# Fitting a minibinder to ribosomal protein uS8

How does a small helical protein grip a surface that is greasy in some places and charged in others? The site on our target, the bacterial small ribosomal subunit protein uS8, mixes hydrophobic side chains, which favor burial, with polar and charged ones, which need partners if they give up their water.

Target sequence: MSVTDPISDAITKIRNACAAEHKTVMVHHSNLVEALVKILAEENFINSYELIDRDTEKKIYRKQIYINLRYTNSGEPVMKNIQRVSRPGLRNYVNANNIPSVYNNTGCAIISTNRGVMVDRDARKNNIGGEYICKVWEREALCQELVNFL

Starting binder, 78 residues: SDKKAYEEYQRIAREIEESGEDTEEQMKTLARIQWELRKLIKKVDSEGKDEKLLRDIWDLYHRVKKRVLKYLDRQRNQ

Structure prediction before any mutation:
Amino acid sequence: MSVTDPISDAITKIRNACAAEHKTVMVHHSNLVEALVKILAEENFINSYELIDRDTEKKIYRKQIYINLRYTNSGEPVMKNIQRVSRPGLRNYVNANNIPSVYNNTGCAIISTNRGVMVDRDARKNNIGGEYICKVWEREALCQELVNFL
Amino acid sequence: SDKKAYEEYQRIAREIEESGEDTEEQMKTLARIQWELRKLIKKVDSEGKDEKLLRDIWDLYHRVKKRVLKYLDRQRNQ
Repeated sequence: MSVTDPISDAITKIRNACAAEHKTVMVHHSNLVEALVKILAEENFINSYELIDRDTEKKIYRKQIYINLRYTNSGEPVMKNIQRVSRPGLRNYVNANNIPSVYNNTGCAIISTNRGVMVDRDARKNNIGGEYICKVWEREALCQELVNFL
Repeated sequence: SDKKAYEEYQRIAREIEESGEDTEEQMKTLARIQWELRKLIKKVDSEGKDEKLLRDIWDLYHRVKKRVLKYLDRQRNQ
């Protein structure tokens, strides 16, 4: 199997696992994919993640990231969608003056900079641009769920 | 005004943060605040005039939501 875009492959696996209502998903590790997954956890789109080293006894032949997916009480994924923006055939770069906002401000743009991968808020704070990797936003029902808890 | 509403929510959230406590009553207050901030985001975003305020409201919304979610996650994992 040829892997020409590890980020797109990870995004697709996460999206498919959410659609299938799985509790977890495992994706191939890379530094960039790990940075993306870390942001998803920090922004509360997933519950948690952990790194899984190679273990030939368990038939794990490459380092993986084990992701615990997050769902609303109604069973819908918290992550409404995640979309690749910059891709190998058509790269998308932004400078510090035009860092994008994800509409309705319930999501974030994920930017790969020379100082690391970060969300749009952090890129603006650091006055730094980079490659616009993807955008992600939450399902509106999550906010209502928190109110209903109370 | 929208800015005054934001500043009031920010003040309340800060008081709860500085108390160092995570009581159920405080988390109920933060949950209500995150809901009000979400409504404020929609209102300010629809007006299209104050990008800085919108970002400030969103940052507070995210912080408050994150704290409520952490509290709920702890309740579930006990």

Every structure and binding outcome here is computed, and none is measured. Each mutant is built on the best design so far, the incumbent, and compared with it.

## Trp35Ile

Trp35, on the binder's second helix, rests against target Cys143 and Val147. Would a swap to isoleucine hurt binding?

Prediction: No, likely no real effect, so the starting design stays. The isoleucine cannot be placed reliably, which leaves the result unexplained.

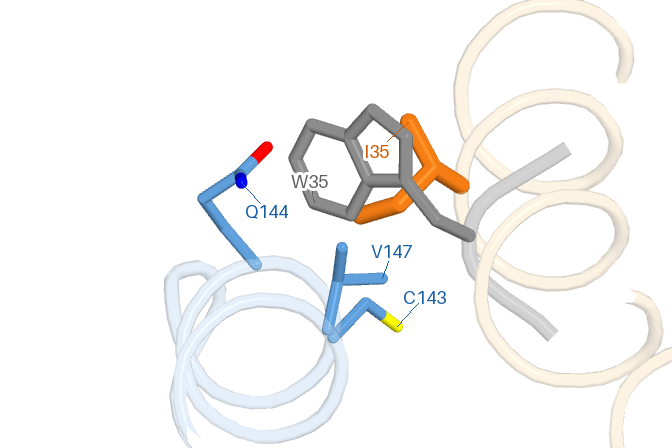
Trp35Ile near target Cys143, Gln144 and Val147, with the old side chain gray, the new one orange and target residues blue. Only one of the repeated predictions is pictured each time, with dashes for its possible hydrogen bonds; only those that persist from model to model count as bonds in the text.

## Lys28Leu

Binder Lys28, also on helix 2, lies against target Leu150. Would you expect a leucine mutant to bind less well?

Prediction: No, comparable binding is expected, and the incumbent stands. Leucine still meets target Leu150 while other contacts shift. Lysine's carbon chain may already supply what this contact needs.

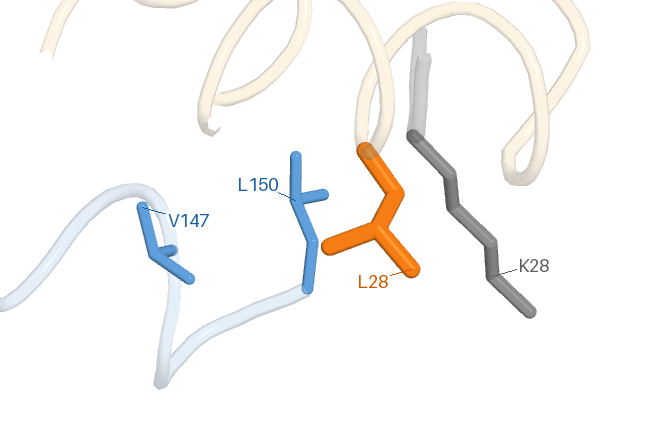
Lys28Leu beside target Val147 and Leu150.

## Tyr71Val

On binder helix 3, Tyr71 leans on target Phe149. What does valine do to binding strength?

Prediction: Computed strength decreases, and the swap is dropped. A short side chain may fail to replace the contact between aromatic rings, though valine's position is too uncertain to confirm this.

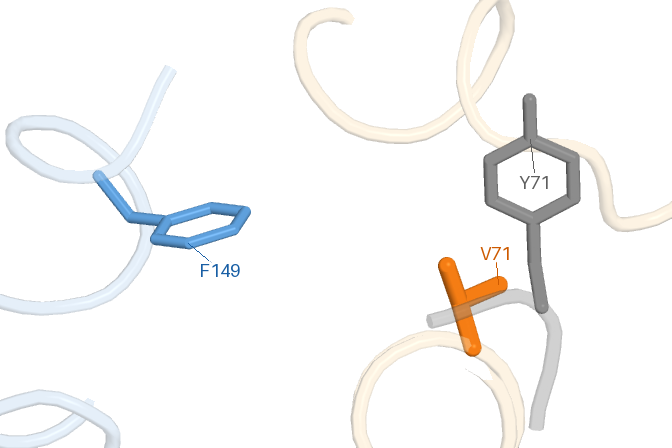
Tyr71Val with target Phe149.

## Trp58Val

Binder Trp58, on helix 3, presses against the target loop at Asn105 and Thr106. Where does the valine mutant belong: stronger, weaker or unchanged?

Prediction: A far stronger predicted binder, and the new incumbent. Valine still touches target Asn105, which gains hydrogen bonds from binder Asp45 and Arg55, while binder Tyr61 reaches target Thr106. Some contacts elsewhere lapse, but removing the bulky ring plausibly lets its neighbors settle onto the loop.

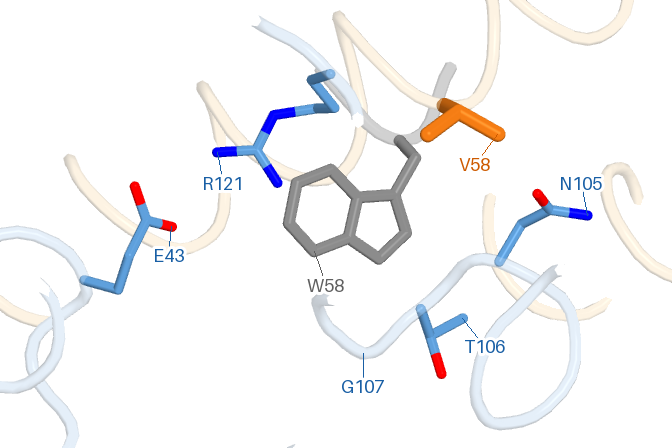
Trp58Val among target Glu43, Asn105, Thr106, Gly107 and Arg121.

## Glu24Met and Arg55Asp

Binder Glu24, on helix 2, touches target Leu150. Binder Arg55, on helix 3, hydrogen-bonds to target Asn105 and lies against the likewise positive Arg124. Is there any benefit from methionine at 24 and aspartate at 55?

Prediction: None. The pair is a predicted liability and is discarded. Methionine keeps the Leu150 contact, but aspartate only grazes Arg124, and target Asn105 loses its hydrogen bonds from binder positions 45 and 55. That loss may outweigh any relief of repulsion, although neither swap is tested alone.

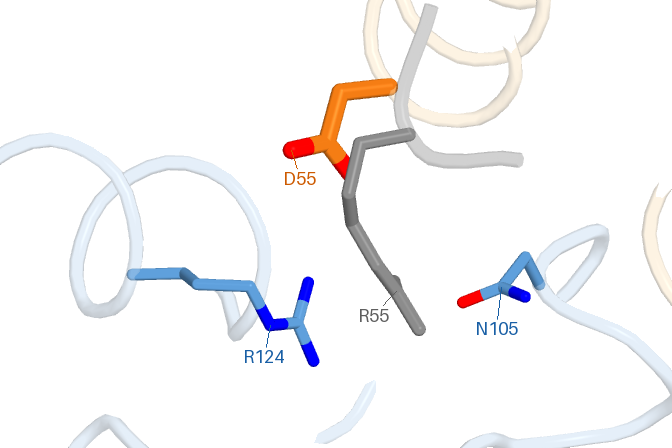
Arg55Asp with target Asn105 and Arg124.

## Trp35Ile alongside Val58

In the current incumbent, binder Trp35 rests on target Ala141. Would isoleucine hurt in this setting?

Prediction: No, little effect is predicted, and the incumbent stays. Isoleucine nestles against target Cys143, Gln144 and Val147, with gains and losses elsewhere, apparently an even trade.

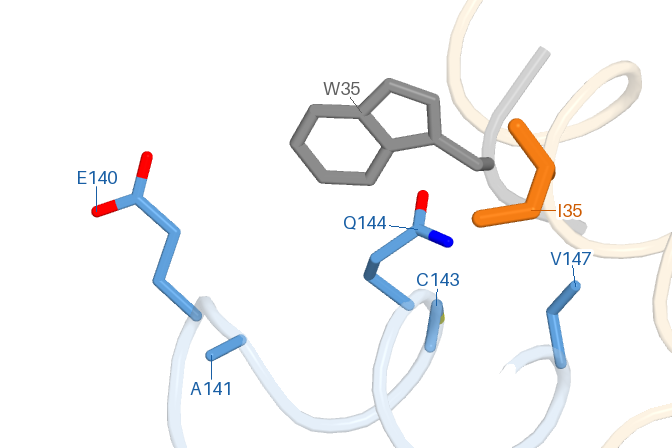
Trp35Ile among target Glu140, Ala141, Cys143, Gln144 and Val147.

## Glu24Asp and Arg55Gly

Binder Glu24 still touches target Leu150, and binder Arg55 meets target Asn105 and Arg124. Would you anticipate weaker binding with aspartate at 24 and glycine at 55?

Prediction: Yes, weaker binding is anticipated, so neither is kept. Aspartate still reaches Leu150, whereas glycine makes no lasting contact. Losing arginine is the likelier cause, being common to both mutants at these positions, and glycine may also loosen the helix.

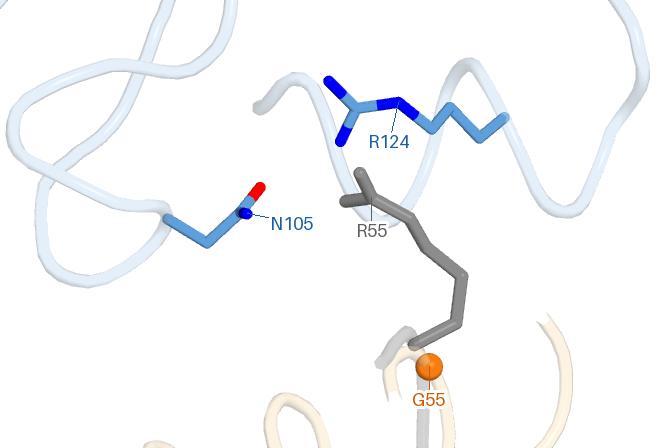
Arg55Gly with target Asn105 and Arg124.

## Val68Ala and Arg76Met

On binder helix 3, Val68 touches target Cys143, and Arg76 sits near the like charge of target Arg70. How do alanine at 68 and methionine at 76 affect binding?

Prediction: Modelled strength is essentially unaffected, and the incumbent remains. Alanine meets target Leu146, while methionine finds no regular partner. The repulsion may cost little, or the swaps may offset each other.

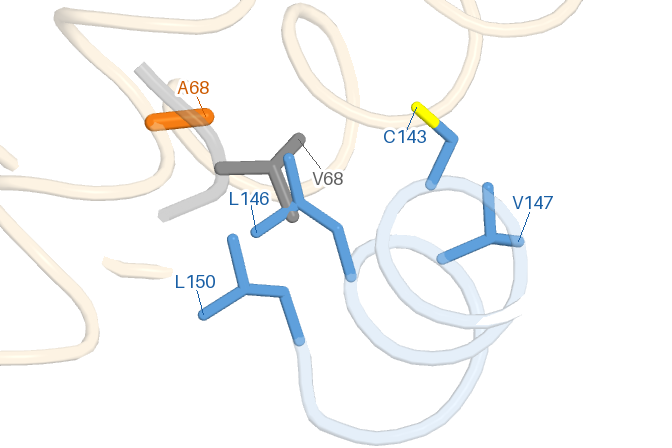
Val68Ala near target Cys143, Leu146, Val147 and Leu150.

## Leu69Phe

Binder Leu69, on helix 3, sits against target Asn44 and Leu142. Does phenylalanine make the binder stronger, weaker or no different?

Prediction: Far stronger, as computed, and this mutant becomes the incumbent. The ring keeps those partners and also reaches target Arg70, Val78 and Leu146. Its broad face probably fills a partly hydrophobic hollow more fully than leucine does.

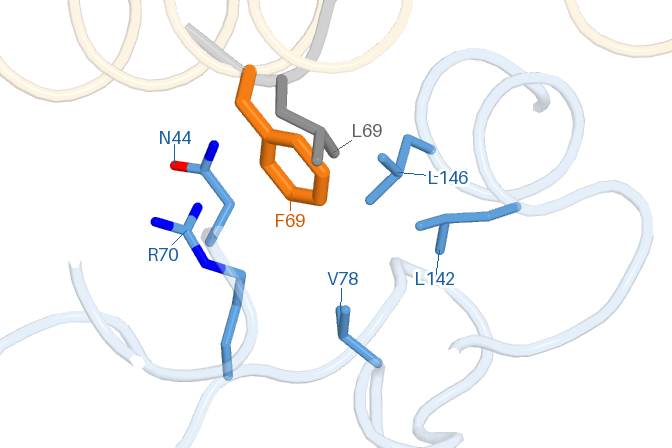
Leu69Phe among target Asn44, Arg70, Val78, Leu142 and Leu146.

## Gln34Val

Binder Gln34, on helix 2, lies against target Cys143. Does valine bring any benefit?

Prediction: Neither benefit nor harm is expected, so glutamine stays. Valine only brushes Cys143, but binder Trp35 now touches that residue, and such rearrangements may compensate.

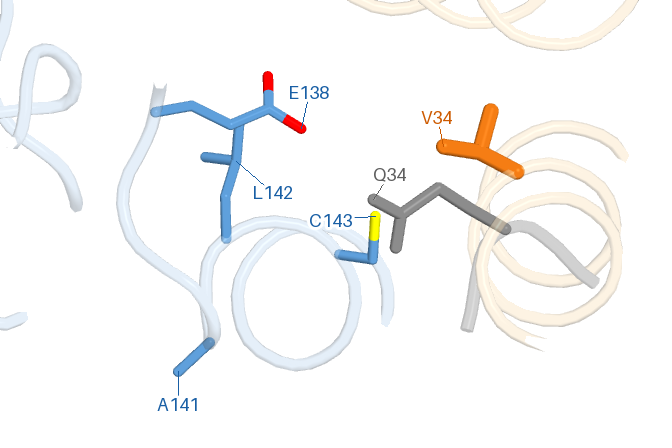
Gln34Val near target Glu138, Ala141, Leu142 and Cys143.

## Lys65Ile

Binder Lys65, on helix 3, forms a salt bridge with target Glu138 and lies along both it and Cys143. Would isoleucine weaken the grip?

Prediction: No, the predicted grip is much the same, and the incumbent holds. Isoleucine gives up the bridge but keeps the Cys143 contact, while binder Gln34 and His62 gain hydrogen bonds to the target backbone. Together these may make up for the missing charge.

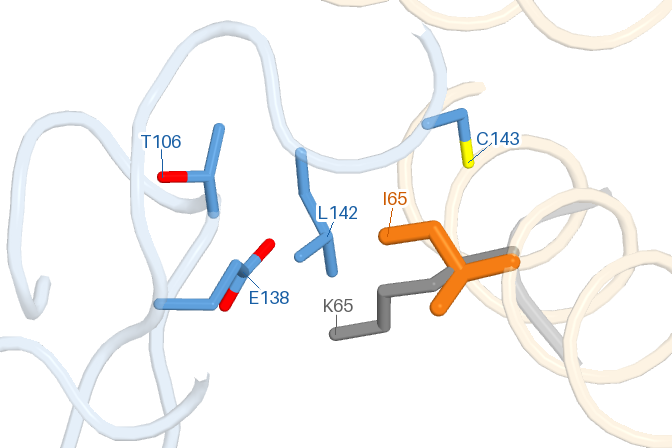
Lys65Ile near target Thr106, Glu138, Leu142 and Cys143.

## Trp35Asn

Binder Trp35 now covers target Glu140 and Ala141. Should a mutant with small, polar asparagine bind less well?

Prediction: No, similar binding is anticipated, and the swap is not kept. Asparagine scarcely reaches Ala141, and binder Arg38 loses contacts, including its salt bridge to target Glu138. The contacts do not explain why this costs so little, but the tryptophan ring appears dispensable.

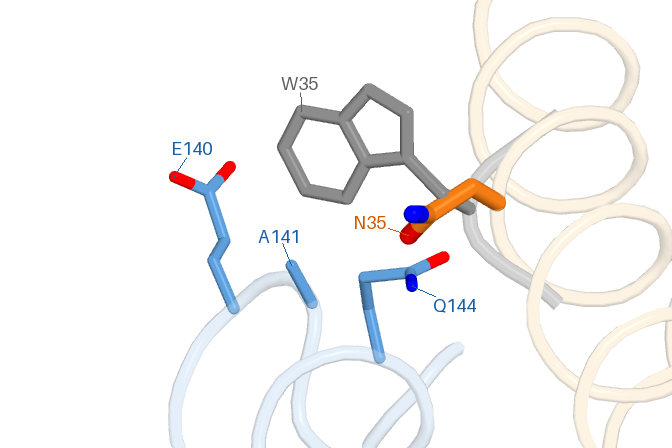
Trp35Asn beside target Glu140, Ala141 and Gln144.

## Glu24Lys

Binder Glu24 rests on target Leu150. What is the impact of reversing its charge with lysine?

Prediction: Computed strength is about the same, leaving the incumbent in place. Lysine also touches Leu150, and binder Lys42 gains a salt bridge to target Glu140. Position 24 seems tolerant, which adds to the suspicion that the earlier paired swaps suffer from losing Arg55.

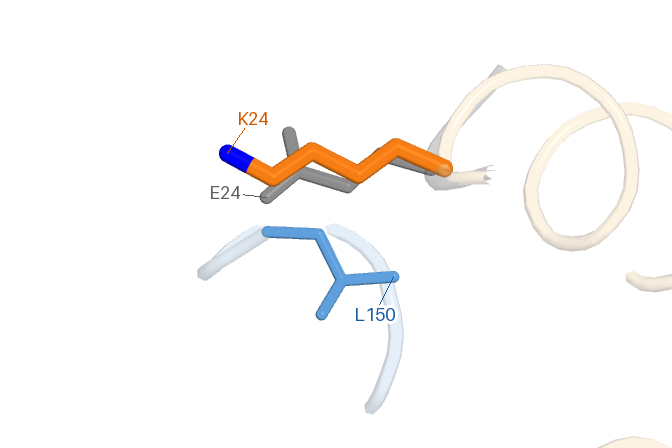
Glu24Lys with target Leu150.

## Lys28Arg and Lys65Ala

Binder Lys28 now just skims target Val147, while binder Lys65 bridges to target Glu138 and touches Cys143. With arginine at 28 and alanine at 65, is binding stronger, weaker or unchanged?

Prediction: Far weaker, as modelled, and the pair is rejected. Arginine lies against target Leu150 and hydrogen-bonds to its backbone, but alanine has no persistent contact. Since isoleucine is tolerated at 65, lost bulk is a better guess than lost charge alone. The arginine could also contribute.

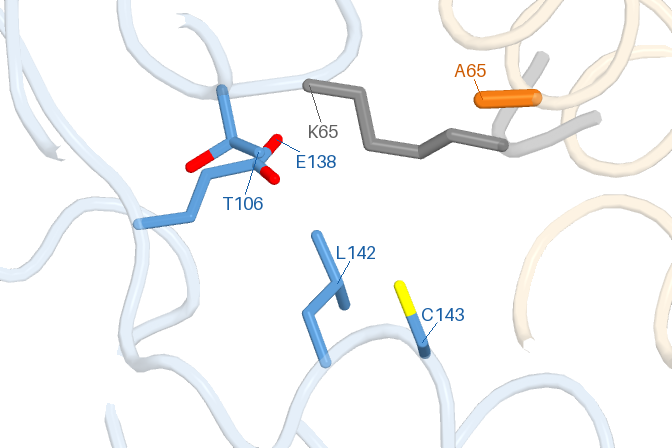
Lys65Ala near target Thr106, Glu138, Leu142 and Cys143.

## Tyr61His

Binder Tyr61, on helix 3, rests on target Thr106 and hydrogen-bonds to Glu138. Is anything gained with histidine?

Prediction: No gain or harm is predicted, and tyrosine stays. The smaller ring keeps the Thr106 contact without the hydrogen bond, and binder Lys66 gains one to the backbone of target Glu42. The original bond seems either minor or replaceable.

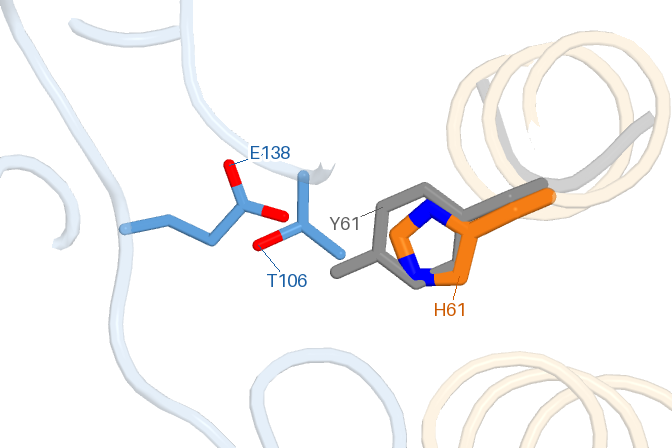
Tyr61His with target Thr106 and Glu138.

## Trp35Leu and Lys42Arg

On binder helix 2, Trp35 meets target Glu140 and Ala141, and Lys42 touches target Asn104. Would leucine at 35 and arginine at 42 hurt binding?

Prediction: No, they are predicted to help, and both enter the incumbent. Leucine fits against target Cys143, Gln144 and Val147, while arginine forms a salt bridge with target Glu140. Removing the ring may give arginine better access to that glutamate, but neither swap can be credited alone.

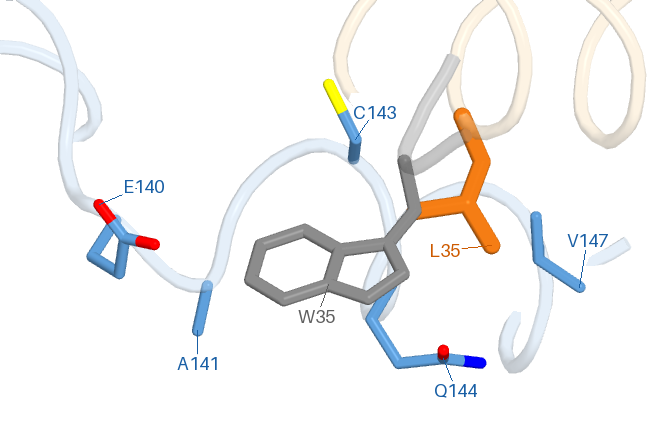
Trp35Leu among target Glu140, Ala141, Cys143, Gln144 and Val147.

## Arg32Val

Binder Arg32, on helix 2, makes glancing contact with target Val147. Would you expect poorer binding with valine?

Prediction: No, comparable binding is expected, and arginine remains. Valine settles against Val147, but this small hydrophobic contact is perhaps too peripheral to matter.

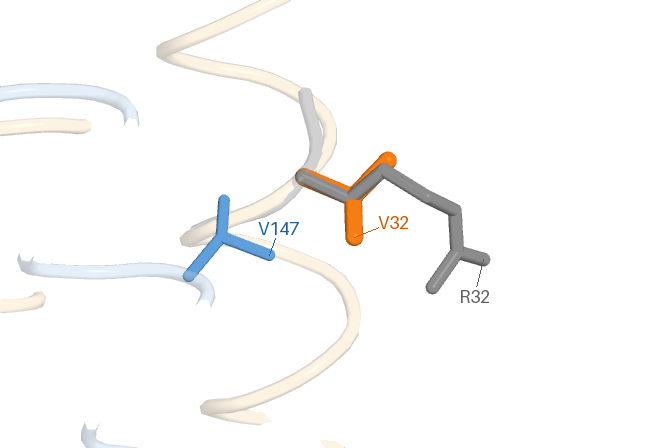
Arg32Val with target Val147.

## Asp59Asn

Binder Asp59, on helix 3, forms a salt bridge with target Lys125. How does neutral asparagine alter binding strength?

Prediction: Predicted strength hardly changes, and the incumbent stands. Asparagine loses the bridge and only grazes target Arg121, which also loses its contact with binder Val58. The bridge may be worth little because water competes for both charges.

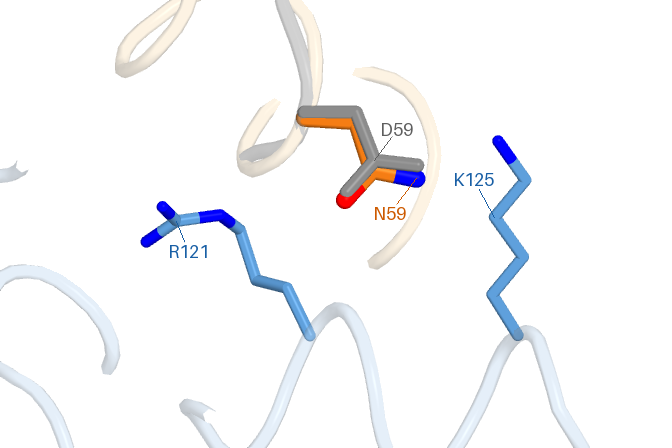
Asp59Asn with target Arg121 and Lys125.

## The final design: Trp35Leu, Lys42Arg, Trp58Val and Leu69Phe

The best design overall carries these four swaps. It is predicted to bind far better than the start, and its interface is modelled with confidence.

Final sequence: SDKKAYEEYQRIAREIEESGEDTEEQMKTLARIQLELRKLIRKVDSEGKDEKLLRDIVDLYHRVKKRVFKYLDRQRNQ

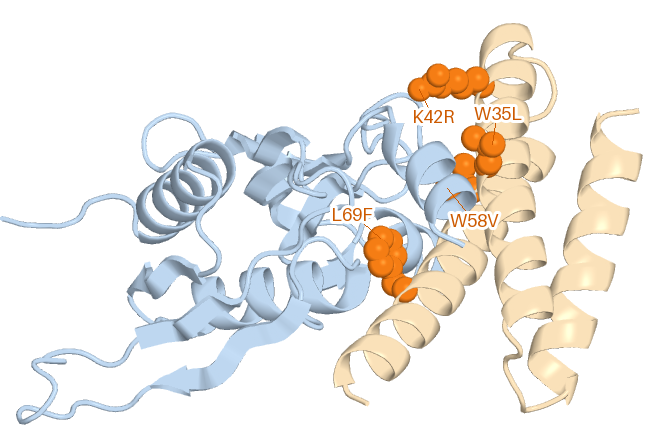
The whole final complex, with the target pale blue, the binder pale orange and side chains that differ from the start as orange spheres.

## What this target wants

The predictions favor matching side-chain size to each patch along binder helices 2 and 3. Position 69 does best with an aromatic ring against target Asn44, Arg70, Leu142 and Leu146. Position 58 prefers compact valine, probably so that binder Asp45 and Arg55 can hydrogen-bond to target Asn105. Leucine at 35 and arginine at 42 are favored together, supplying packing around target Cys143 and Val147 and a salt bridge to target Glu140.

They also favor keeping tyrosine at 71, near target Phe149 and Leu150. Less certainly, since the losses come from paired swaps, they favor arginine at 55 and a side chain at 65 at least as substantial as isoleucine.

The choices to avoid are tryptophan at 58, valine at 71 and, probably, short residues at 55 or alanine at 65. Adjusting charge at 24, 32 or 59 makes little predicted difference, so attend first to shape and to the hydrogen bonds around target Asn105.